# Substitutions in an antibody Fv against a CheW-like domain-containing protein

The target was a CheW-like domain-containing protein from Pseudomonadota.

Target sequence: MTETLETILAARQAPEEDIVDVDEPVVKLVIFSLGDRDFAFLGELVREVLPGNEPVYFVPGMPSAVEGVMNVRGDIESVIRLHTLLQLKDQDDKTRHSAILLAKGKKMHSGLRVDCLLDVVDIPESQIQPPPASLPEHLNPYVTGLLQFKQRAVALLDLDKVFAAWQGGQG

Starting Fv, numbered sequentially along each chain: VH: QVQLVQSGAEVKKPGASVKVSCKAFGYTFTSYNIHWVRQAPGQGLEWVGWIDPEDGETRYAQKFQGRVTMTRDTSISTAYMELSRLRSDDTAVYYCARLMDSLQLALDSWGQGTMVTVSS VL: DIQMTQSPSSVSASVGDRVTIACQASQYIFNYLNWYQQRPGKAPQLLIYAASKLHSGVPSRFSGSGSGTDFTLTINSLQPEDFATYYCQQSWSSRFTFGGGTKLEIK

All structures and binding effects described here were computed, and none was measured in an experiment.

## Step 1: heavy-chain M100N and light-chain N31D

Heavy-chain M100N in CDR-H3 and light-chain N31D in CDR-L1 were together predicted to strengthen binding. Neither position made a lasting contact with the target before or after, although the neighboring heavy-chain D101 now rested against target Q151. The benefit may have come indirectly from loop shape, and it could not be assigned to either substitution. This variant became the template for the next step.

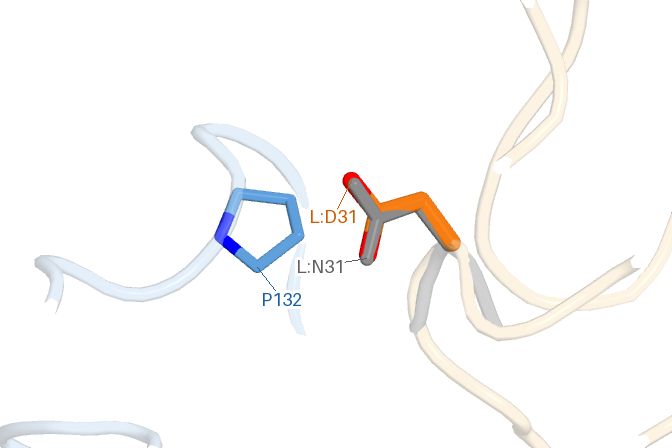
Light-chain N31D near target P132, with the old binder overlaid on the new pose, the old side chain in gray, the new one in orange and the target in blue. The close-ups each come from a single predicted structure, whose polar contacts are dashed; the text counts only contacts that most of the models share.

## Step 2: heavy-chain R59Y

Predicted affinity was much lower with heavy-chain R59Y in CDR-H2. The arginine had formed a salt bridge with target D36, despite lying near the like charges of target R96 and R152. The variant could not be placed reliably on the target, possibly because neutral tyrosine could not replace that charge pairing. The template was kept.

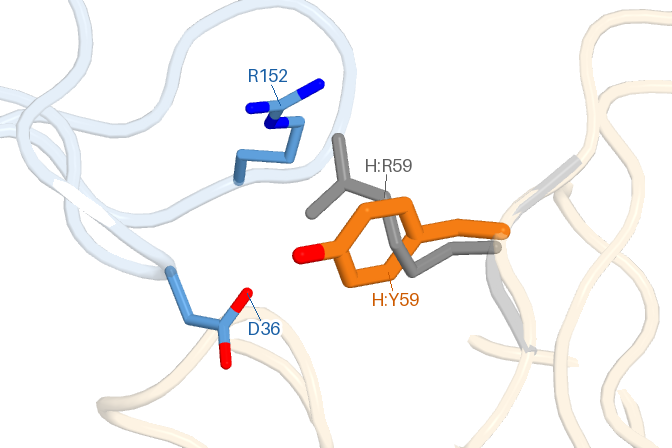
Heavy-chain R59Y, overlaid on the template's pose, with target D36 and R152.

## Step 3: heavy-chain S31D and L99T

The calculation strongly disfavored heavy-chain S31D in CDR-H1 combined with heavy-chain L99T in CDR-H3. Both original residues had engaged target Q151, the serine through a backbone hydrogen bond and the leucine through packing. No dependable binding geometry emerged for the variant. Added charge or reduced nonpolar bulk may have disturbed this site, but the two effects were not separated, and neither substitution was retained.

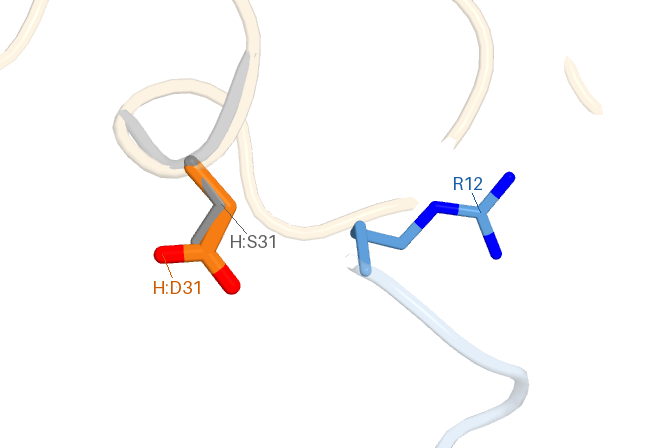
Heavy-chain S31D, overlaid on the template's pose, with target R12.

## Step 4: heavy-chain W50Y and L105Y

Heavy-chain W50Y in CDR-H2 and L105Y in CDR-H3 were jointly predicted to weaken binding greatly. The tryptophan had only grazed target R152, whereas the leucine had fitted against target Q148, Q151, R152 and A153. A larger, more polar tyrosine may have been hard to accommodate in the leucine's place, though the variant's placement was uncertain and either substitution could have been responsible. Both were discarded.

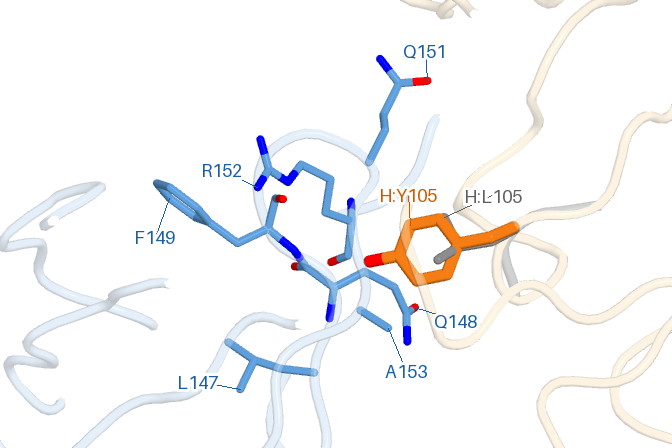
Heavy-chain L105Y, overlaid on the template's pose, with target L147, Q148, F149, Q151, R152 and A153.

## Step 5: heavy-chain D101P

With heavy-chain D101P in CDR-H3, predicted affinity was higher. Proline kept the aspartate's packing against target Q151 and added a backbone hydrogen bond to target Q148. Two other hydrogen bonds disappeared, from heavy-chain N33 to target Q151 and from light-chain Y32 to target Q148. Because proline restricts backbone rotation, it may have held the loop in a shape that outweighed those losses. The substitution entered the template.

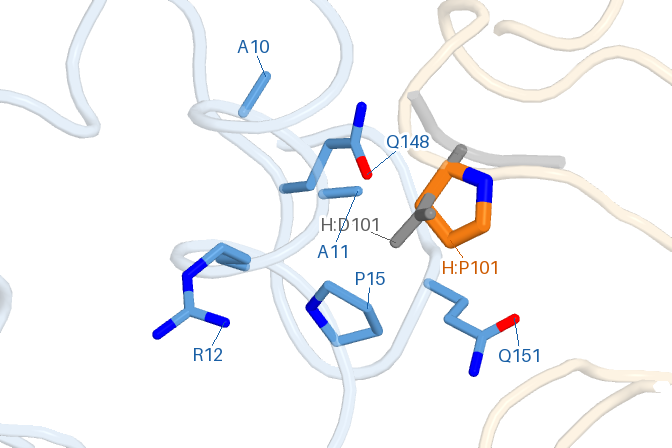
Heavy-chain D101P with target A10, A11, R12, P15, Q148 and Q151.

## Step 6: heavy-chain P101D and light-chain F30W

The reversal heavy-chain P101D, paired with light-chain F30W in CDR-L1, was predicted to be very harmful. The proline had contacted target Q148 and Q151, and the phenylalanine had occupied a largely hydrophobic patch formed by target P132, L135, N140, V143 and L146. The variant yielded no trustworthy complex. It differed from the step 1 design only by light-chain F30W, which suggested that tryptophan was too bulky for the patch. The template was unchanged.

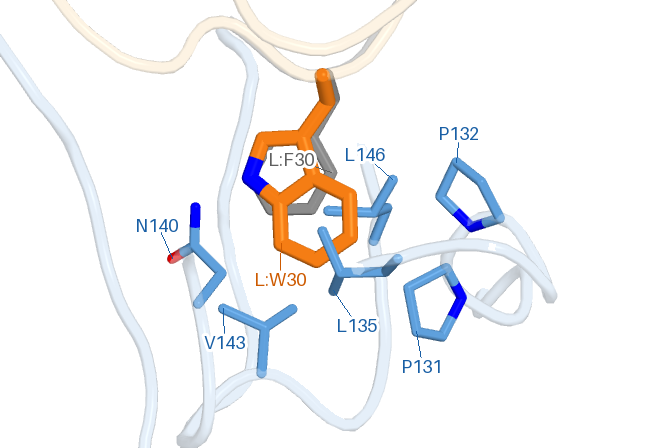
Light-chain F30W, overlaid on the template's pose, with target P131, P132, L135, N140, V143 and L146.

## Step 7: light-chain Q27Y and R95A

Light-chain Q27Y in CDR-L1 and R95A in CDR-L3 were favored by the calculation as a pair. Tyrosine exchanged the glutamine's hydrogen bond to target R37 for packing against target R37 and L88, whose side chains can both lie along an aromatic ring. Alanine still touched target D36 but gave up the arginine's salt bridge to it. New packing also appeared between light-chain I2 and target R37, and between light-chain S94 and target R152. Both substitutions were carried forward, although this step alone did not separate their contributions.

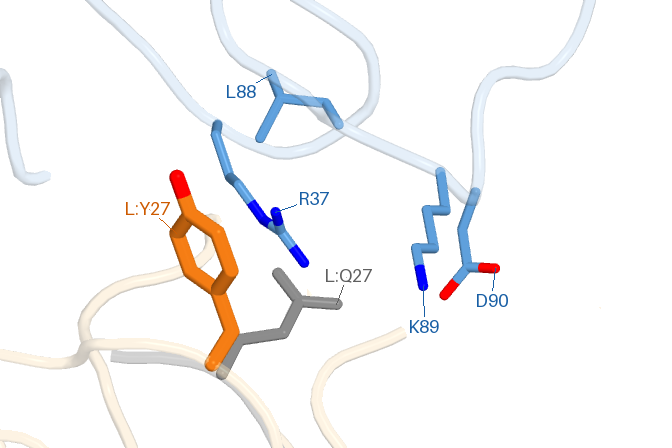
Light-chain Q27Y with target R37, L88, K89 and D90.

## Step 8: light-chain Y32D

Light-chain Y32D in CDR-L1 was predicted to weaken binding sharply. The tyrosine had lain against target A153, and the variant's contacts could not be established with confidence. Aspartate probably removed useful packing while bringing a charge to a nonpolar surface. The template retained tyrosine.

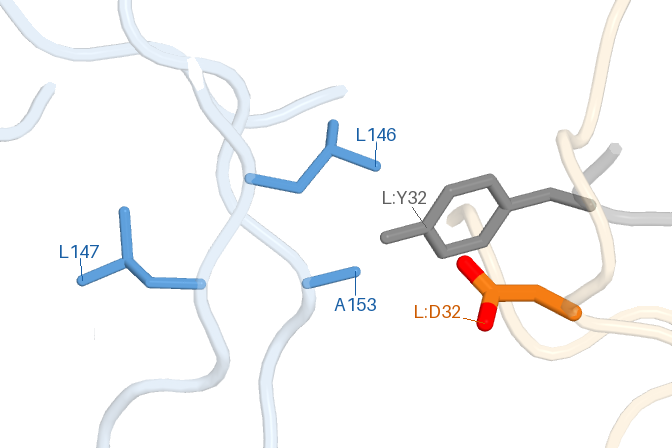
Light-chain Y32D with target L146, L147 and A153.

## Step 9: heavy-chain Y32S

Heavy-chain Y32S in CDR-H1 was predicted to be harmless. Tyrosine and serine each made only glancing contact with target Q151, so the ring appeared to contribute little to the interface. With no clear gain, the substitution was not adopted.

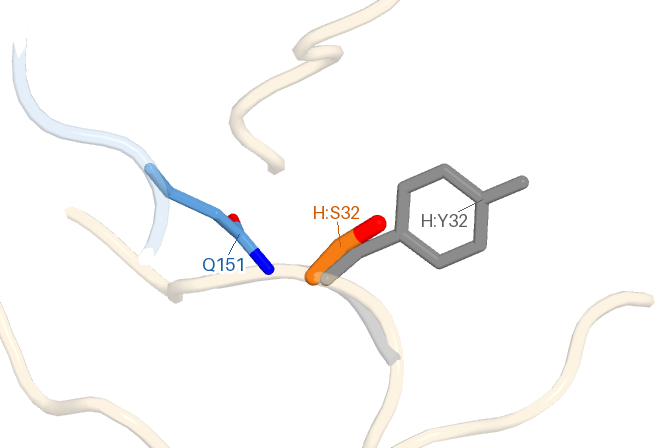
Heavy-chain Y32S with target Q151.

## Step 10: heavy-chain L99V

Predicted affinity was essentially unchanged by heavy-chain L99V in CDR-H3. In this template the leucine only brushed target Q151, as did the smaller valine. Elsewhere, target D36 gained a hydrogen bond from light-chain S93 but lost its salt bridge with heavy-chain R59 and its packing with light-chain A95. These shifts may have offset one another, and leucine stayed in the template.

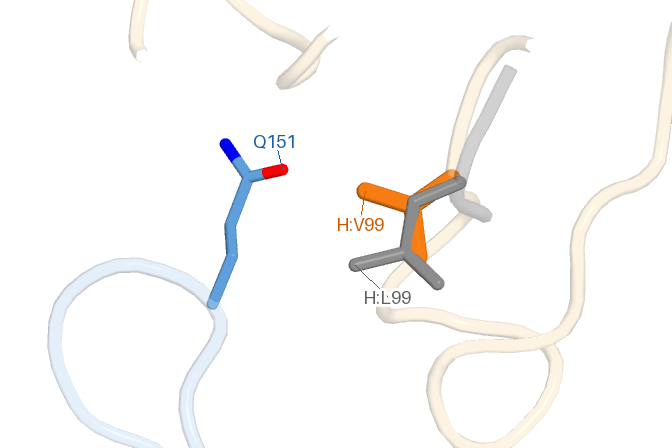
Heavy-chain L99V with target Q151.

## Step 11: heavy-chain E57T and light-chain D31S

The calculation was indifferent to heavy-chain E57T in CDR-H2 combined with light-chain D31S in CDR-L1. Threonine lost the glutamate's salt bridge with target R152, while light-chain position 31 had no persistent target contact with either side chain. The bridge therefore seemed dispensable, unless the second substitution compensated for it. Neither was carried forward.

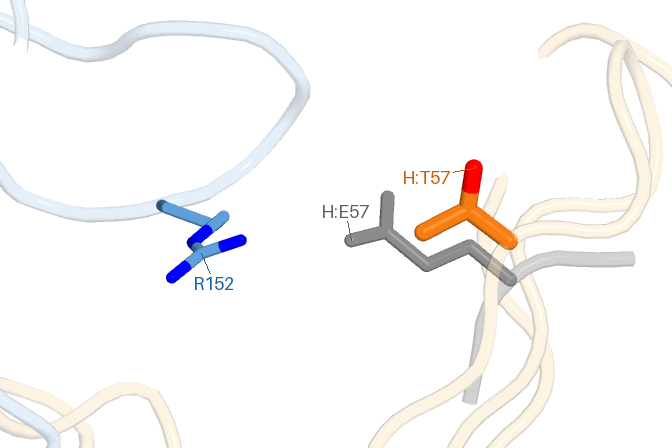
Heavy-chain E57T with target R152.

## Step 12: light-chain A95R

Restoring arginine in CDR-L3 through light-chain A95R left predicted affinity about the same. Alanine had packed against target D36, whereas arginine scarcely reached it and did not recover its earlier salt bridge. The bridge from heavy-chain R59 to target D36 was also lost, as was the packing of light-chain S94 against target R152. This neutral reversal pointed to light-chain Q27Y as the main source of the gain in step 7. The template kept alanine.

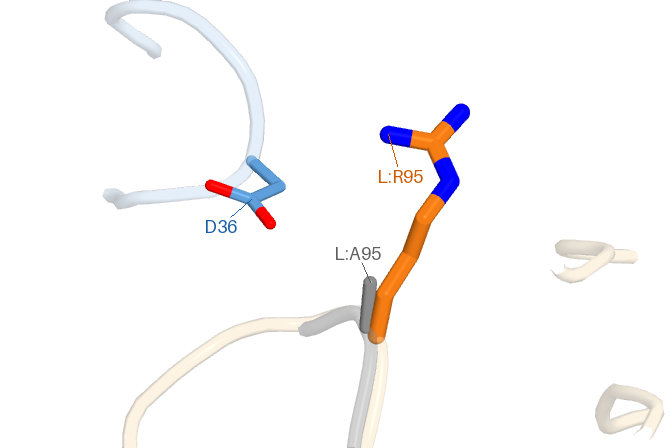
Light-chain A95R with target D36.

## Step 13: light-chain F30D

Light-chain F30D in CDR-L1 was strongly disfavored by the calculation. Phenylalanine had covered target P132, L135, V143 and L146, but aspartate reached only P132. A short, charged side chain was presumably a poor match for this hydrophobic patch.

The surrounding contacts also shifted. Light-chain Y27 gained packing and a hydrogen bond with target H138, light-chain W92 replaced light-chain I2 against target R37, and heavy-chain R59 was no longer paired with target D36 or close to target R152. The variant was set aside.

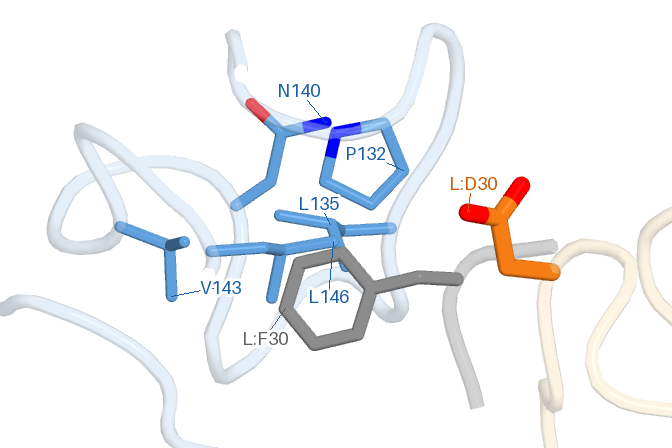
Light-chain F30D with target P132, L135, N140, V143 and L146.

## Step 14: heavy-chain S102H

Heavy-chain S102H in CDR-H3 was predicted to be neither helpful nor harmful. Neither serine nor histidine engaged the target consistently, which probably explained why the larger side chain was tolerated. The template was left as it stood.

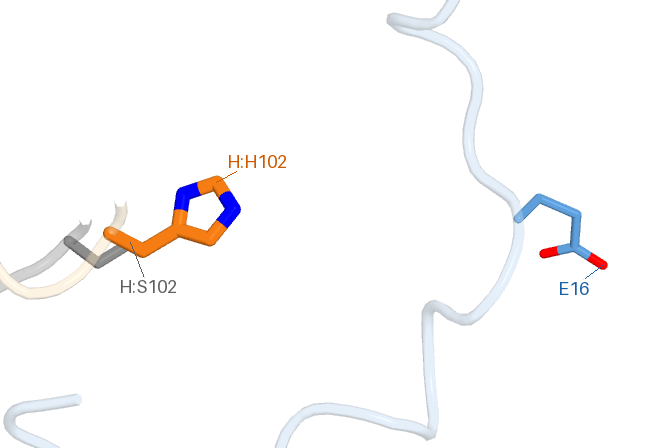
Heavy-chain S102H with target E16.

## Final design

The best design overall was the template from step 7, carrying heavy-chain M100N and D101P and light-chain Q27Y, N31D and R95A. The calculation favored it by a large margin over the starting Fv, and its interface was modelled with confidence.

Final sequence: VH: QVQLVQSGAEVKKPGASVKVSCKAFGYTFTSYNIHWVRQAPGQGLEWVGWIDPEDGETRYAQKFQGRVTMTRDTSISTAYMELSRLRSDDTAVYYCARLNPSLQLALDSWGQGTMVTVSS VL: DIQMTQSPSSVSASVGDRVTIACQASYYIFDYLNWYQQRPGKAPQLLIYAASKLHSGVPSRFSGSGSGTDFTLTINSLQPEDFATYYCQQSWSSAFTFGGGTKLEIK

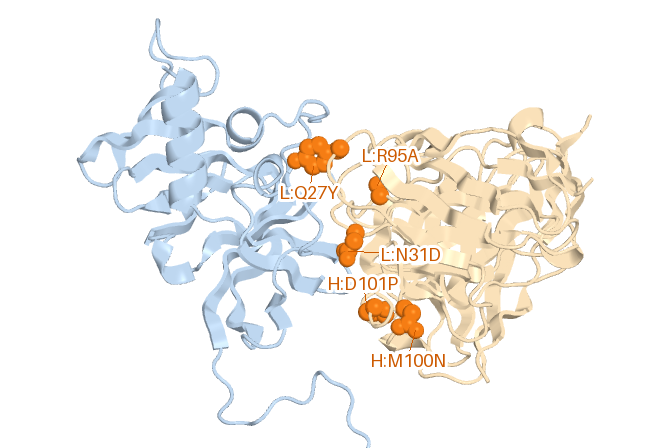
The whole final complex, with the target in pale blue, the binder in pale orange and the side chains that differ from the start as orange spheres.

## What the predictions favored against this target

On the light chain, the predictions favored aromatic side chains over the target's nonpolar surfaces. Light-chain F30 covered the patch around target L135 and L146, light-chain Y32 met target A153, and light-chain Y27 lay against target R37 and L88. Light-chain W92 packed against target L146, A153 and A155, and light-chain S93 and S94 hydrogen-bonded to the backbone of target D36, although these three binder positions were never varied.

On the heavy chain, the favored design placed compact nonpolar residues, P101 and L105, against target Q148 and Q151, with backbone hydrogen bonds from heavy-chain S31 and N33 also holding Q151. Arginine was preferred to tyrosine at heavy-chain position 59. Its salt bridge with target D36 was probably not the whole reason, since that bridge vanished in steps 10 and 12 without a clear penalty.

Heavy-chain positions 32 and 102 and light-chain position 95 tolerated the alternatives tried, and heavy-chain position 99 accepted valine. The predictions argued against the heavy-chain pairs S31D with L99T and W50Y with L105Y, against the extra bulk of tryptophan at light-chain position 30, and against aspartate in place of the aromatic ring at light-chain position 30 or 32.